Side-chain swaps in an antibody Fv designed against a MerR family regulator

The starting design was an antibody Fv that sat across helices and loops of its target, a MerR family transcriptional regulator from Capnocytophaga, possibly just one domain of it. Every structure and binding outcome here came from a prediction model, and none was measured.

Target: MEERISKEEIIRLYNIEVSFFNDLVSSGLIQTEVINNTTYLHYDQLSAFERFTNWHYDLEVNMAGLEIIHHLLEQIEALKR

Starting design: VH: QVQLQESGPGLVKPSETLSLTCTVSGFSISGEPWHWVRQAPGKGLEWLGVILTEFFPRYNTPFTSRLTISVDTSKNQFSLKLSSVTAADTAVYYCARSFNQGFEHWGQGTLVTVSS VL: EIVLTQSPDFQSVTPKEKVTITCRASQSVDSRLHWYQQKPDQSPKLLIKHATTLESGIPSRFSGSGSGTDFTLTINSLEAEDAATYYCQQKLSLPFTFGQGTKLEIK

Modelled complex:
């Protein structure tokens, strides 16, 4: 059984704006799947989603900043290998 | 499960630096924002600042010149240093974790008294 | 900076009565308004997040309402253990700020 959570449930559980969720998807920071006209976030994406949510709401990082931070953190991890 | 505990000296002399550590157990501090809040005796809560791991502190405006928040991921701790303290800095200091934007987890708080 | 003003500062209340505490923001905070309860010598405890969402484990006699600039915390039937100081908090924009607090005491 594949674990996933609907967009509607994510918005409810994390109390985020729909526009923020949509921006994360359109920027490619999180990956979603559409099944029968319902958008789902796979469980393996939850930690990334939670990280972006914390950065945005607790630190006022806008979408451009989230993309830059995410990219730079991936570069740092690649260098530590 | 998640527990936060403040530690550090309870008495600091005027003009010196107040230094506190928050030890986090039951959860990794890496990649999440961590907060400091204080409360002067008989007064309300005052947000001091936030750090996102070791790279990105943000401070409340009155504290930008005196406050340093840092993180030590190897010890699962984050810390507060407040320089040039006065009696006005006497307060209970709390560390806090936010989840879904609310401060869901708080340390027990530690009183720091600034006195000669 | 967004200033939060609570009313009243202090209220002496009778058990079983309905209690209403207000929080007014100096500018809109949308629904990014949270309520905390703090008993003497204790850490704050989150009661309500996002103006209306009751935290897990908090009694249903507590409720929150409002959006924008005007918010209300309601205790529908006060219990003795509800004697505490209550704070609203905005987390829409940095710096995050708290109201000055409302102290409830039992008559």

Numbering runs sequentially along each chain. Binder residues are marked heavy or light, and all others belong to the target.

Target D58 lay at the centre, hydrogen-bonded to heavy H35 and heavy S98, paired with light K91, and flanked by heavy P33 and light F96. Its neighbour L59 rested against heavy V50, heavy L52, heavy R58 and light L94. To one side, heavy CDR3 and light CDR1 and CDR2 made mostly polar contacts with the stretch from L13 to E17.

Round 1 combined heavy P33F, heavy S98R and light L94A. The proline had touched target N54 and D58, the serine had bonded to D58, and the leucine had lain against L59 and E60. From what the model said, the trio likely diminished binding severely. No reliable pose emerged. Crowding around D58 was plausible, but no single swap could be blamed.

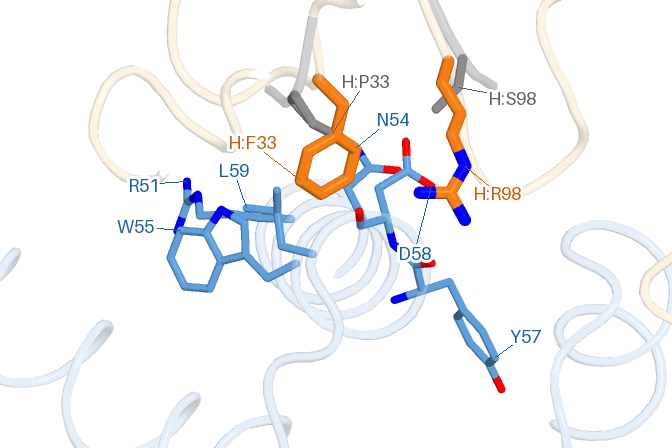
Heavy P33F and heavy S98R laid onto the earlier pose, with old side chains gray, new ones orange, and target residues including N54, D58 and L59 blue. Each close-up shows one of several predicted models, with close polar atoms joined by dashes; some don't hold up in repeat predictions, and the text doesn't count them.

Round 2 tried heavy F55I, at a CDR2 position with no consistent target contact. With this swap, affinity was expected to hold steady. Isoleucine found no lasting partner either, which probably explained the indifference, and the starting design remained the baseline.

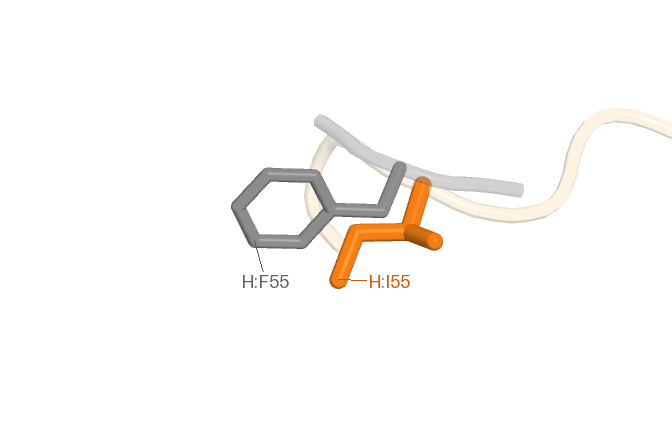
Heavy F55I, with no target residue near enough to draw.

In round 3, light F96Y added a hydroxyl to the CDR3 ring lying against target D58. The variant was predicted to bind far less tightly than the baseline. It could not be placed with confidence, so I can only suggest that the enclosed space around D58 had no room for another polar group.

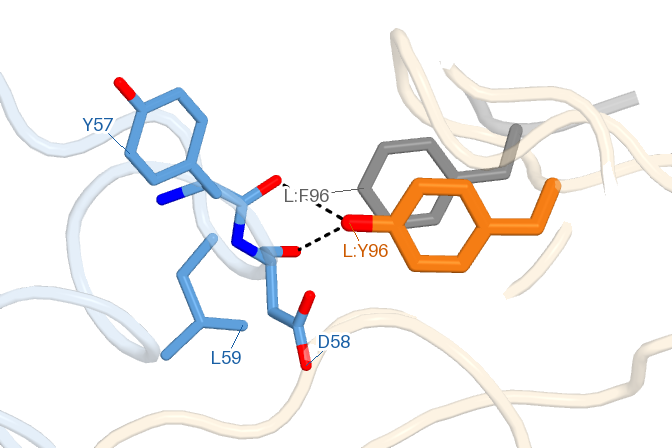
Light F96Y beside target Y57, D58 and L59.

Round 4 made heavy P33V, replacing the CDR1 proline that touched target N54 and D58. According to the model, this likely enhanced binding, and it became the baseline. Valine kept both contacts, while heavy E32 gained a salt bridge to R51, heavy L52 reached I69 and heavy F55 reached I76. Heavy Q101 lost its bond to the N15 backbone, but a like-charge approach between light D30 and E17 also disappeared. Removing proline's backbone constraint may have let the loops settle better.

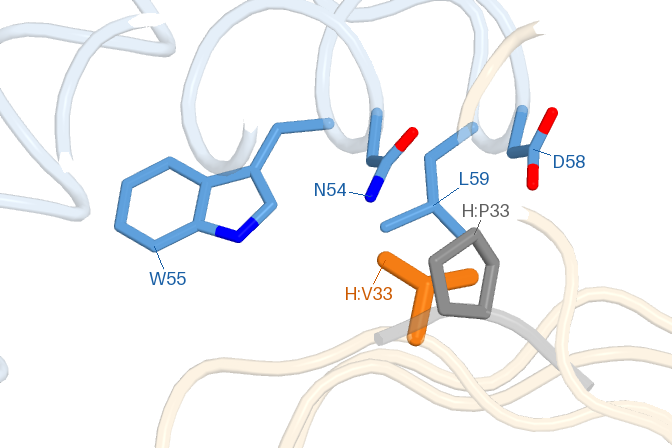
Heavy P33V among target N54, W55, D58 and L59.

Round 5 tried heavy S98T, at the CDR3 serine bonded to target D58. With threonine there, predicted affinity rose, and the swap was carried forward. The hydrogen bond survived, the side chain now also packed against D58, and heavy V33 reached L59. The extra methyl probably filled a small gap while leaving the hydroxyl at work.

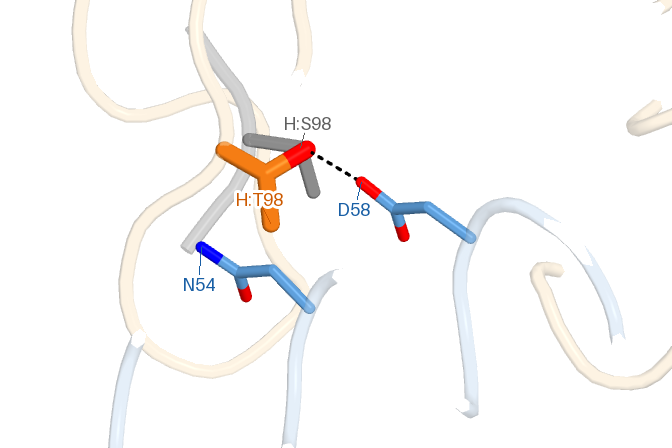
Heavy S98T with target N54 and D58.

Round 6 made light S31T, where the CDR1 serine only grazed target N15. This variant was computed to bind about as tightly as the baseline and was not kept. Threonine also just brushed N15. Elsewhere heavy F56 met L59 and V61, and the heavy T98 backbone bonded to N54, without evident benefit.

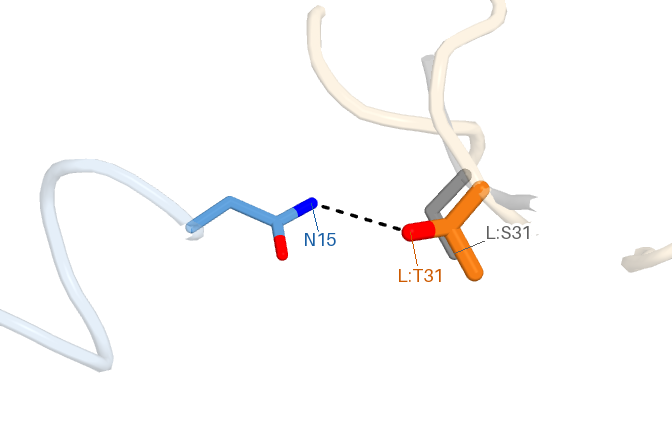
Light S31T next to target N15.

Round 7 combined heavy S30N, heavy F55I and heavy R58K. The serine had skimmed target E77, the phenylalanine had rested on I76, and the arginine had lain against L59 and bonded to its backbone. The model indicated that the set likely enhanced binding, and all three entered the baseline.

Heavy N30 hydrogen-bonded to E77 and heavy I55 settled on L73, while heavy K58 nearly let go of L59. Heavy E54 gained a salt bridge to K80, and heavy F56 packed against L59 and V61. A better grip on the helix bearing L73, E77 and K80 may have outweighed the lost bond, though the credit could not be divided. Heavy F55I alone had been neutral in an earlier background.

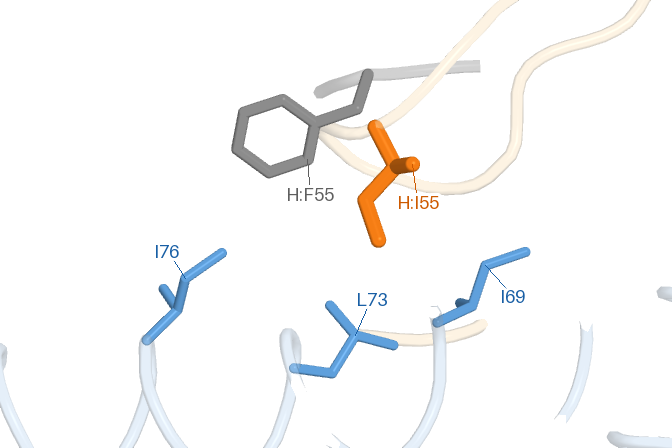
Heavy F55I with target I69, L73 and I76.

Round 8 tried heavy Q101R, at a CDR3 glutamine that bonded to the backbone of target Y14 and N15 and leaned on Y57. With arginine, affinity was predicted to fall. Those contacts persisted, but light R32 and light H50 lost their hydrogen bonds to N15, as did heavy T73 to K80. A longer, positive side chain may have unsettled the neighbouring light-chain network.

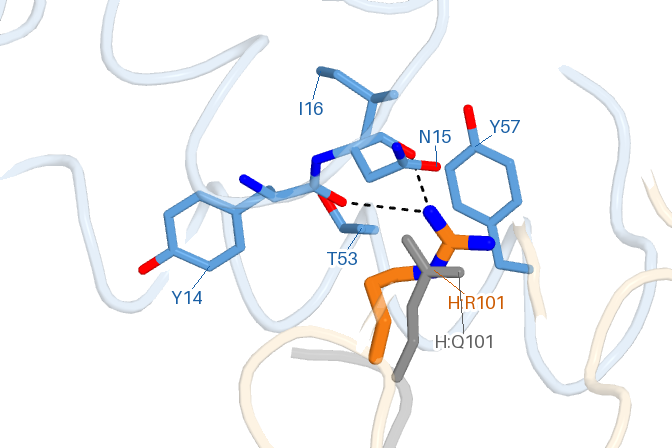
Heavy Q101R near target Y14, N15 and Y57.

Round 9 made heavy V33R, where valine nestled against target N54, W55 and D58. The variant was modelled as binding far less tightly than the baseline, and it had no trustworthy pose. Although D58 offered an opposite charge, the site was probably too cramped, a reading consistent with the phenylalanine in round 1.

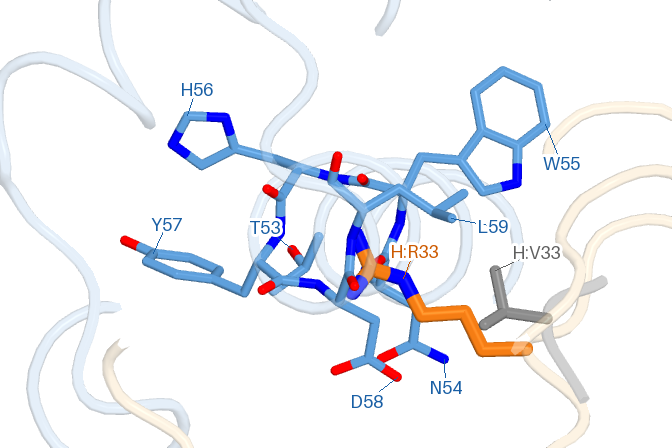
Heavy V33R laid onto the earlier pose, among target N54, W55, D58 and L59.

Round 10 tried heavy N100W, at a CDR3 asparagine that touched target Y14 and bonded to the L13 backbone. By the model's account, this likely had no effect on binding, and the baseline stood. Tryptophan spread over Y14, L46, F49 and E50, and heavy R97 paired with E50. However, the L13 bond and the salt bridges to K80 and E17 went, and heavy E32 came near the like-charged E50. Gains and losses seemingly cancelled.

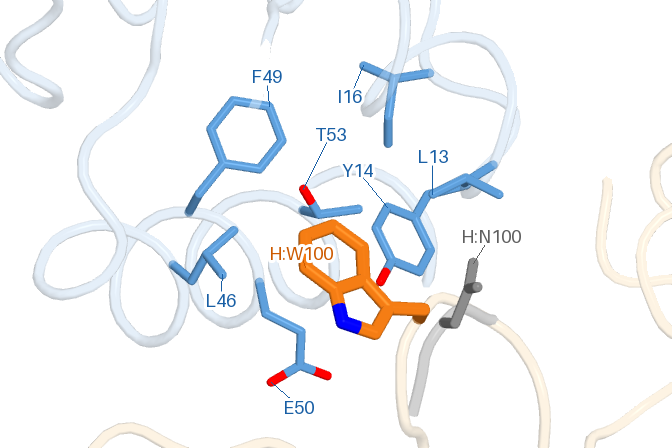
Heavy N100W with target L13, Y14, L46, F49 and E50.

Round 11 returned to light S31T, with the serine still scarcely reaching target N15. Should the binder carry it, the prediction ran, affinity would hold steady, so it was left out. This time threonine hydrogen-bonded to N15, but a bond at the rim may merely replace one to water.

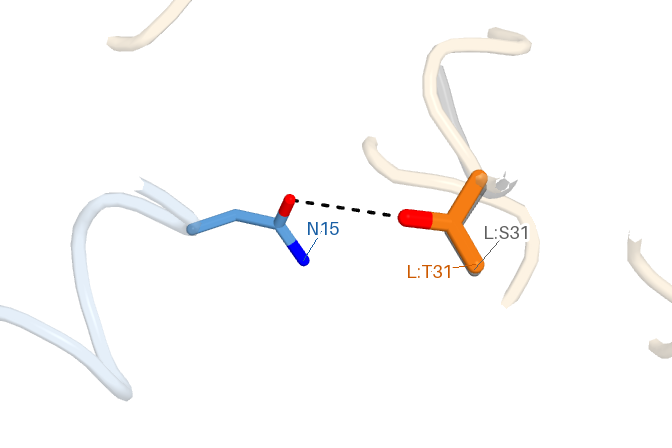
Light S31T alongside target N15.

Round 12 combined heavy F99L, light S93M and light F96D, all in CDR3 loops. The first two positions had only brushed target E50 and E60 respectively, while light F96 lay against D58. The variant was predicted to bind much more weakly than the baseline. Leucine packed against E50 and methionine stayed marginal, but aspartate made no stable contact, and the bonds to K80 were lost. I suspected the trade of a ring for a negative charge near D58, though it was not tested alone.

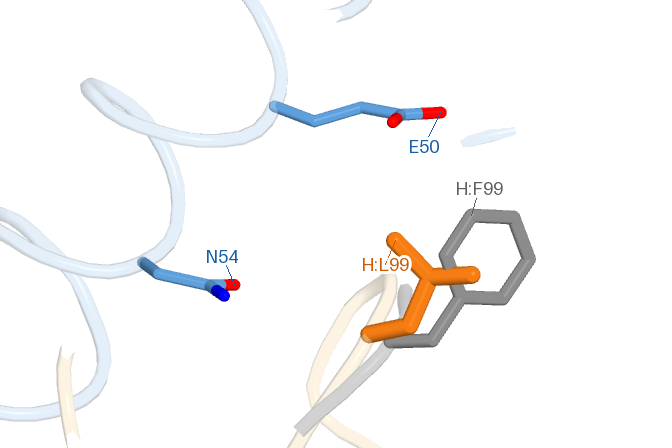
Heavy F99L with target E50 and N54.

Round 13 brought together heavy N30D, heavy L52Q and light L94F. The asparagine had bonded to target E77, the heavy leucine had touched W55, L59 and I69, and the light leucine L59 and E60. From what the model said, these likely diminished binding greatly. With no dependable pose, the candidates were repulsion from E77, a polar amide on a hydrophobic patch, and an oversized ring beside L59.

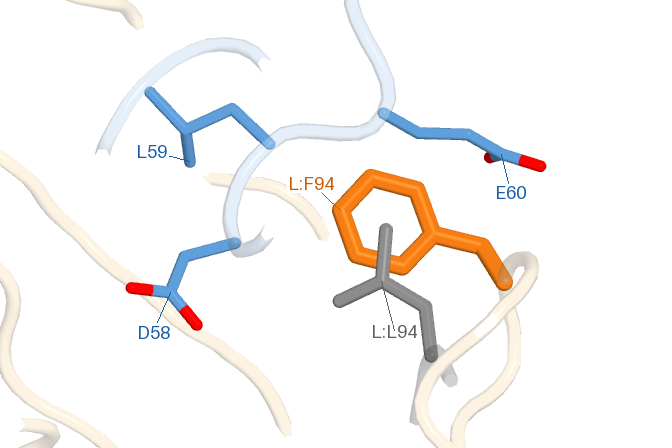
Light L94F near target D58, L59 and E60.

Round 14 made heavy G31A, heavy E32D and heavy V50I. The glycine backbone had bonded to target W55, the glutamate had paired with R51, and the valine had touched L59. With all three, affinity was expected to fall. Alanine kept the W55 bond and isoleucine added contact with D58, but heavy F56 left V61. Aspartate touched R51 and bonded to N54 without making the salt bridge, so its shorter reach may have contributed.

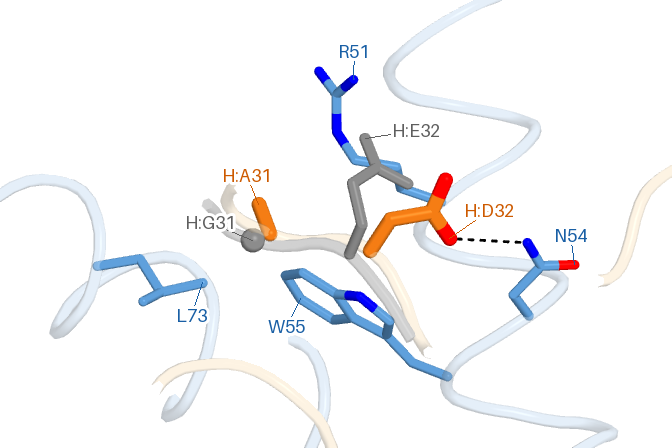
Heavy G31A and heavy E32D with target R51, N54 and W55.

Round 15 combined heavy V50M, light L94V and light F96D, at positions that between them covered target D58, L59 and E60. This variant was computed to bind less tightly than the baseline. Methionine touched D58 and L59, valine kept E60 but lost L59, and aspartate again found no steady partner. Heavy V33 and heavy T98 also stopped packing on N54. Thinner light-chain cover over D58 and L59 seemed a likely cause.

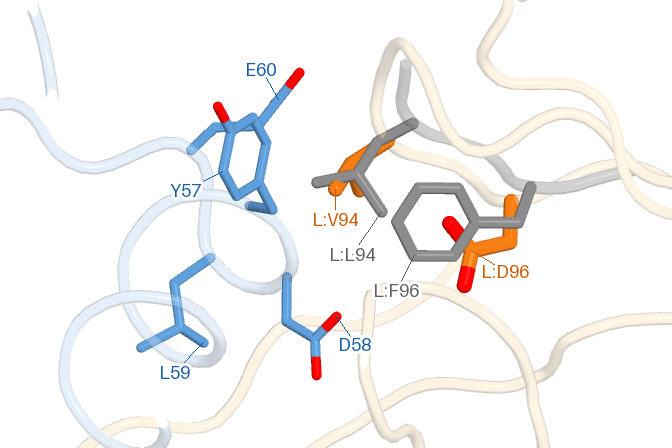
Light L94V and light F96D with target Y57, D58, L59 and E60.

Round 16 tried heavy G31Y, at the CDR1 glycine whose backbone bonded to target W55. The model suggested that this likely diminished binding. Tyrosine kept that bond, touched R51, L73 and E77, and hydrogen-bonded to E77. Meanwhile heavy N30 lost E77, heavy I55 lost L73 and heavy E54 lost K80, so the ring apparently won its contacts by displacing its neighbours.

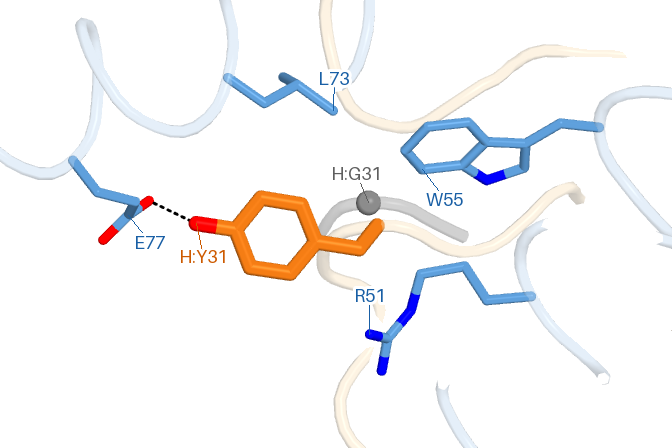
Heavy G31Y among target R51, W55, L73 and E77.

Round 17 made heavy F99H, where the CDR3 phenylalanine just grazed target E50. With histidine, predicted affinity held steady, and the swap was not kept. Histidine bonded to E50, light R32 bonded to Y57 and heavy F56 reached I69, while heavy Q101 lost its bond to N15. The contacts did not clearly explain why nothing was gained.

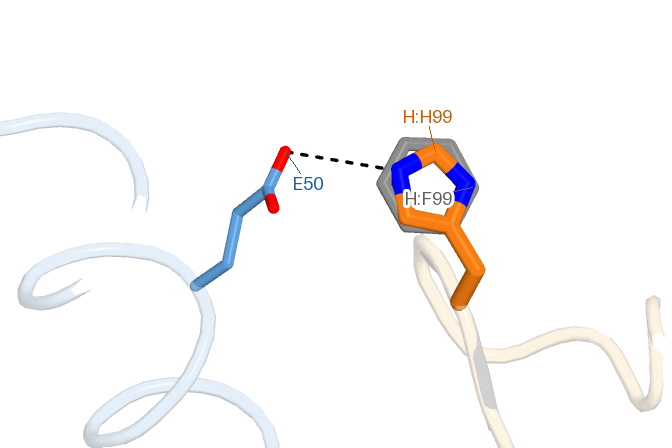
Heavy F99H beside target E50.

The best design was therefore the baseline from round 7, carrying heavy S30N, P33V, F55I, R58K and S98T with an unchanged light chain. Its interface was modelled confidently, and it was predicted to bind far better than the start.

Final design: VH: QVQLQESGPGLVKPSETLSLTCTVSGFSINGEVWHWVRQAPGKGLEWLGVILTEIFPKYNTPFTSRLTISVDTSKNQFSLKLSSVTAADTAVYYCARTFNQGFEHWGQGTLVTVSS VL: EIVLTQSPDFQSVTPKEKVTITCRASQSVDSRLHWYQQKPDQSPKLLIKHATTLESGIPSRFSGSGSGTDFTLTINSLEAEDAATYYCQQKLSLPFTFGQGTKLEIK

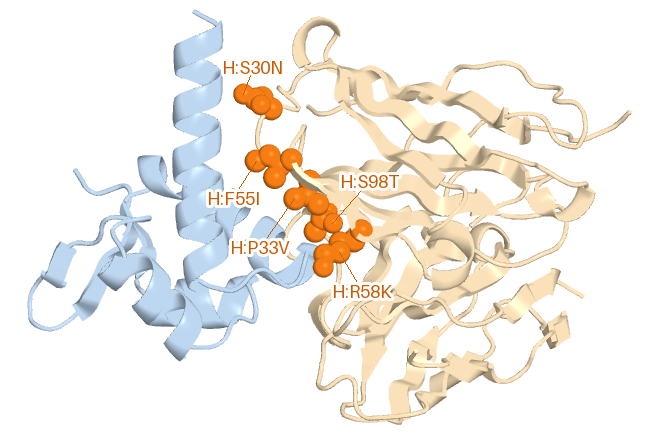
The whole final complex, with the target pale blue, the binder pale orange and side chains that differ from the start as orange spheres.

The predictions favored, above all, a snug collar around target D58: hydrogen bonds from heavy H35 and heavy T98, a positive charge from light K91, a compact valine at heavy 33 and a plain phenyl ring at light 96. Around L59 they favored hydrophobic side chains at heavy 50, 52 and 56 and light 94. Further out, the preferred design held R51 with heavy E32, L73 with heavy I55, E77 with heavy N30, and K80 with heavy E54 and the framework residue heavy T73. A neutral amide at heavy 101 suited the network that light R32 and light H50 formed around N15.

The predictions went against arginine at heavy 33 or 101 and tyrosine at light 96 or heavy 31. Less certainly, since these came in combinations, they disfavored bulk at heavy 98, an acid at light 96, a polar residue at heavy 52, a shorter acid at heavy 32 and resizing light 94. New contacts at the rim brought little predicted benefit when established ones were given up for them.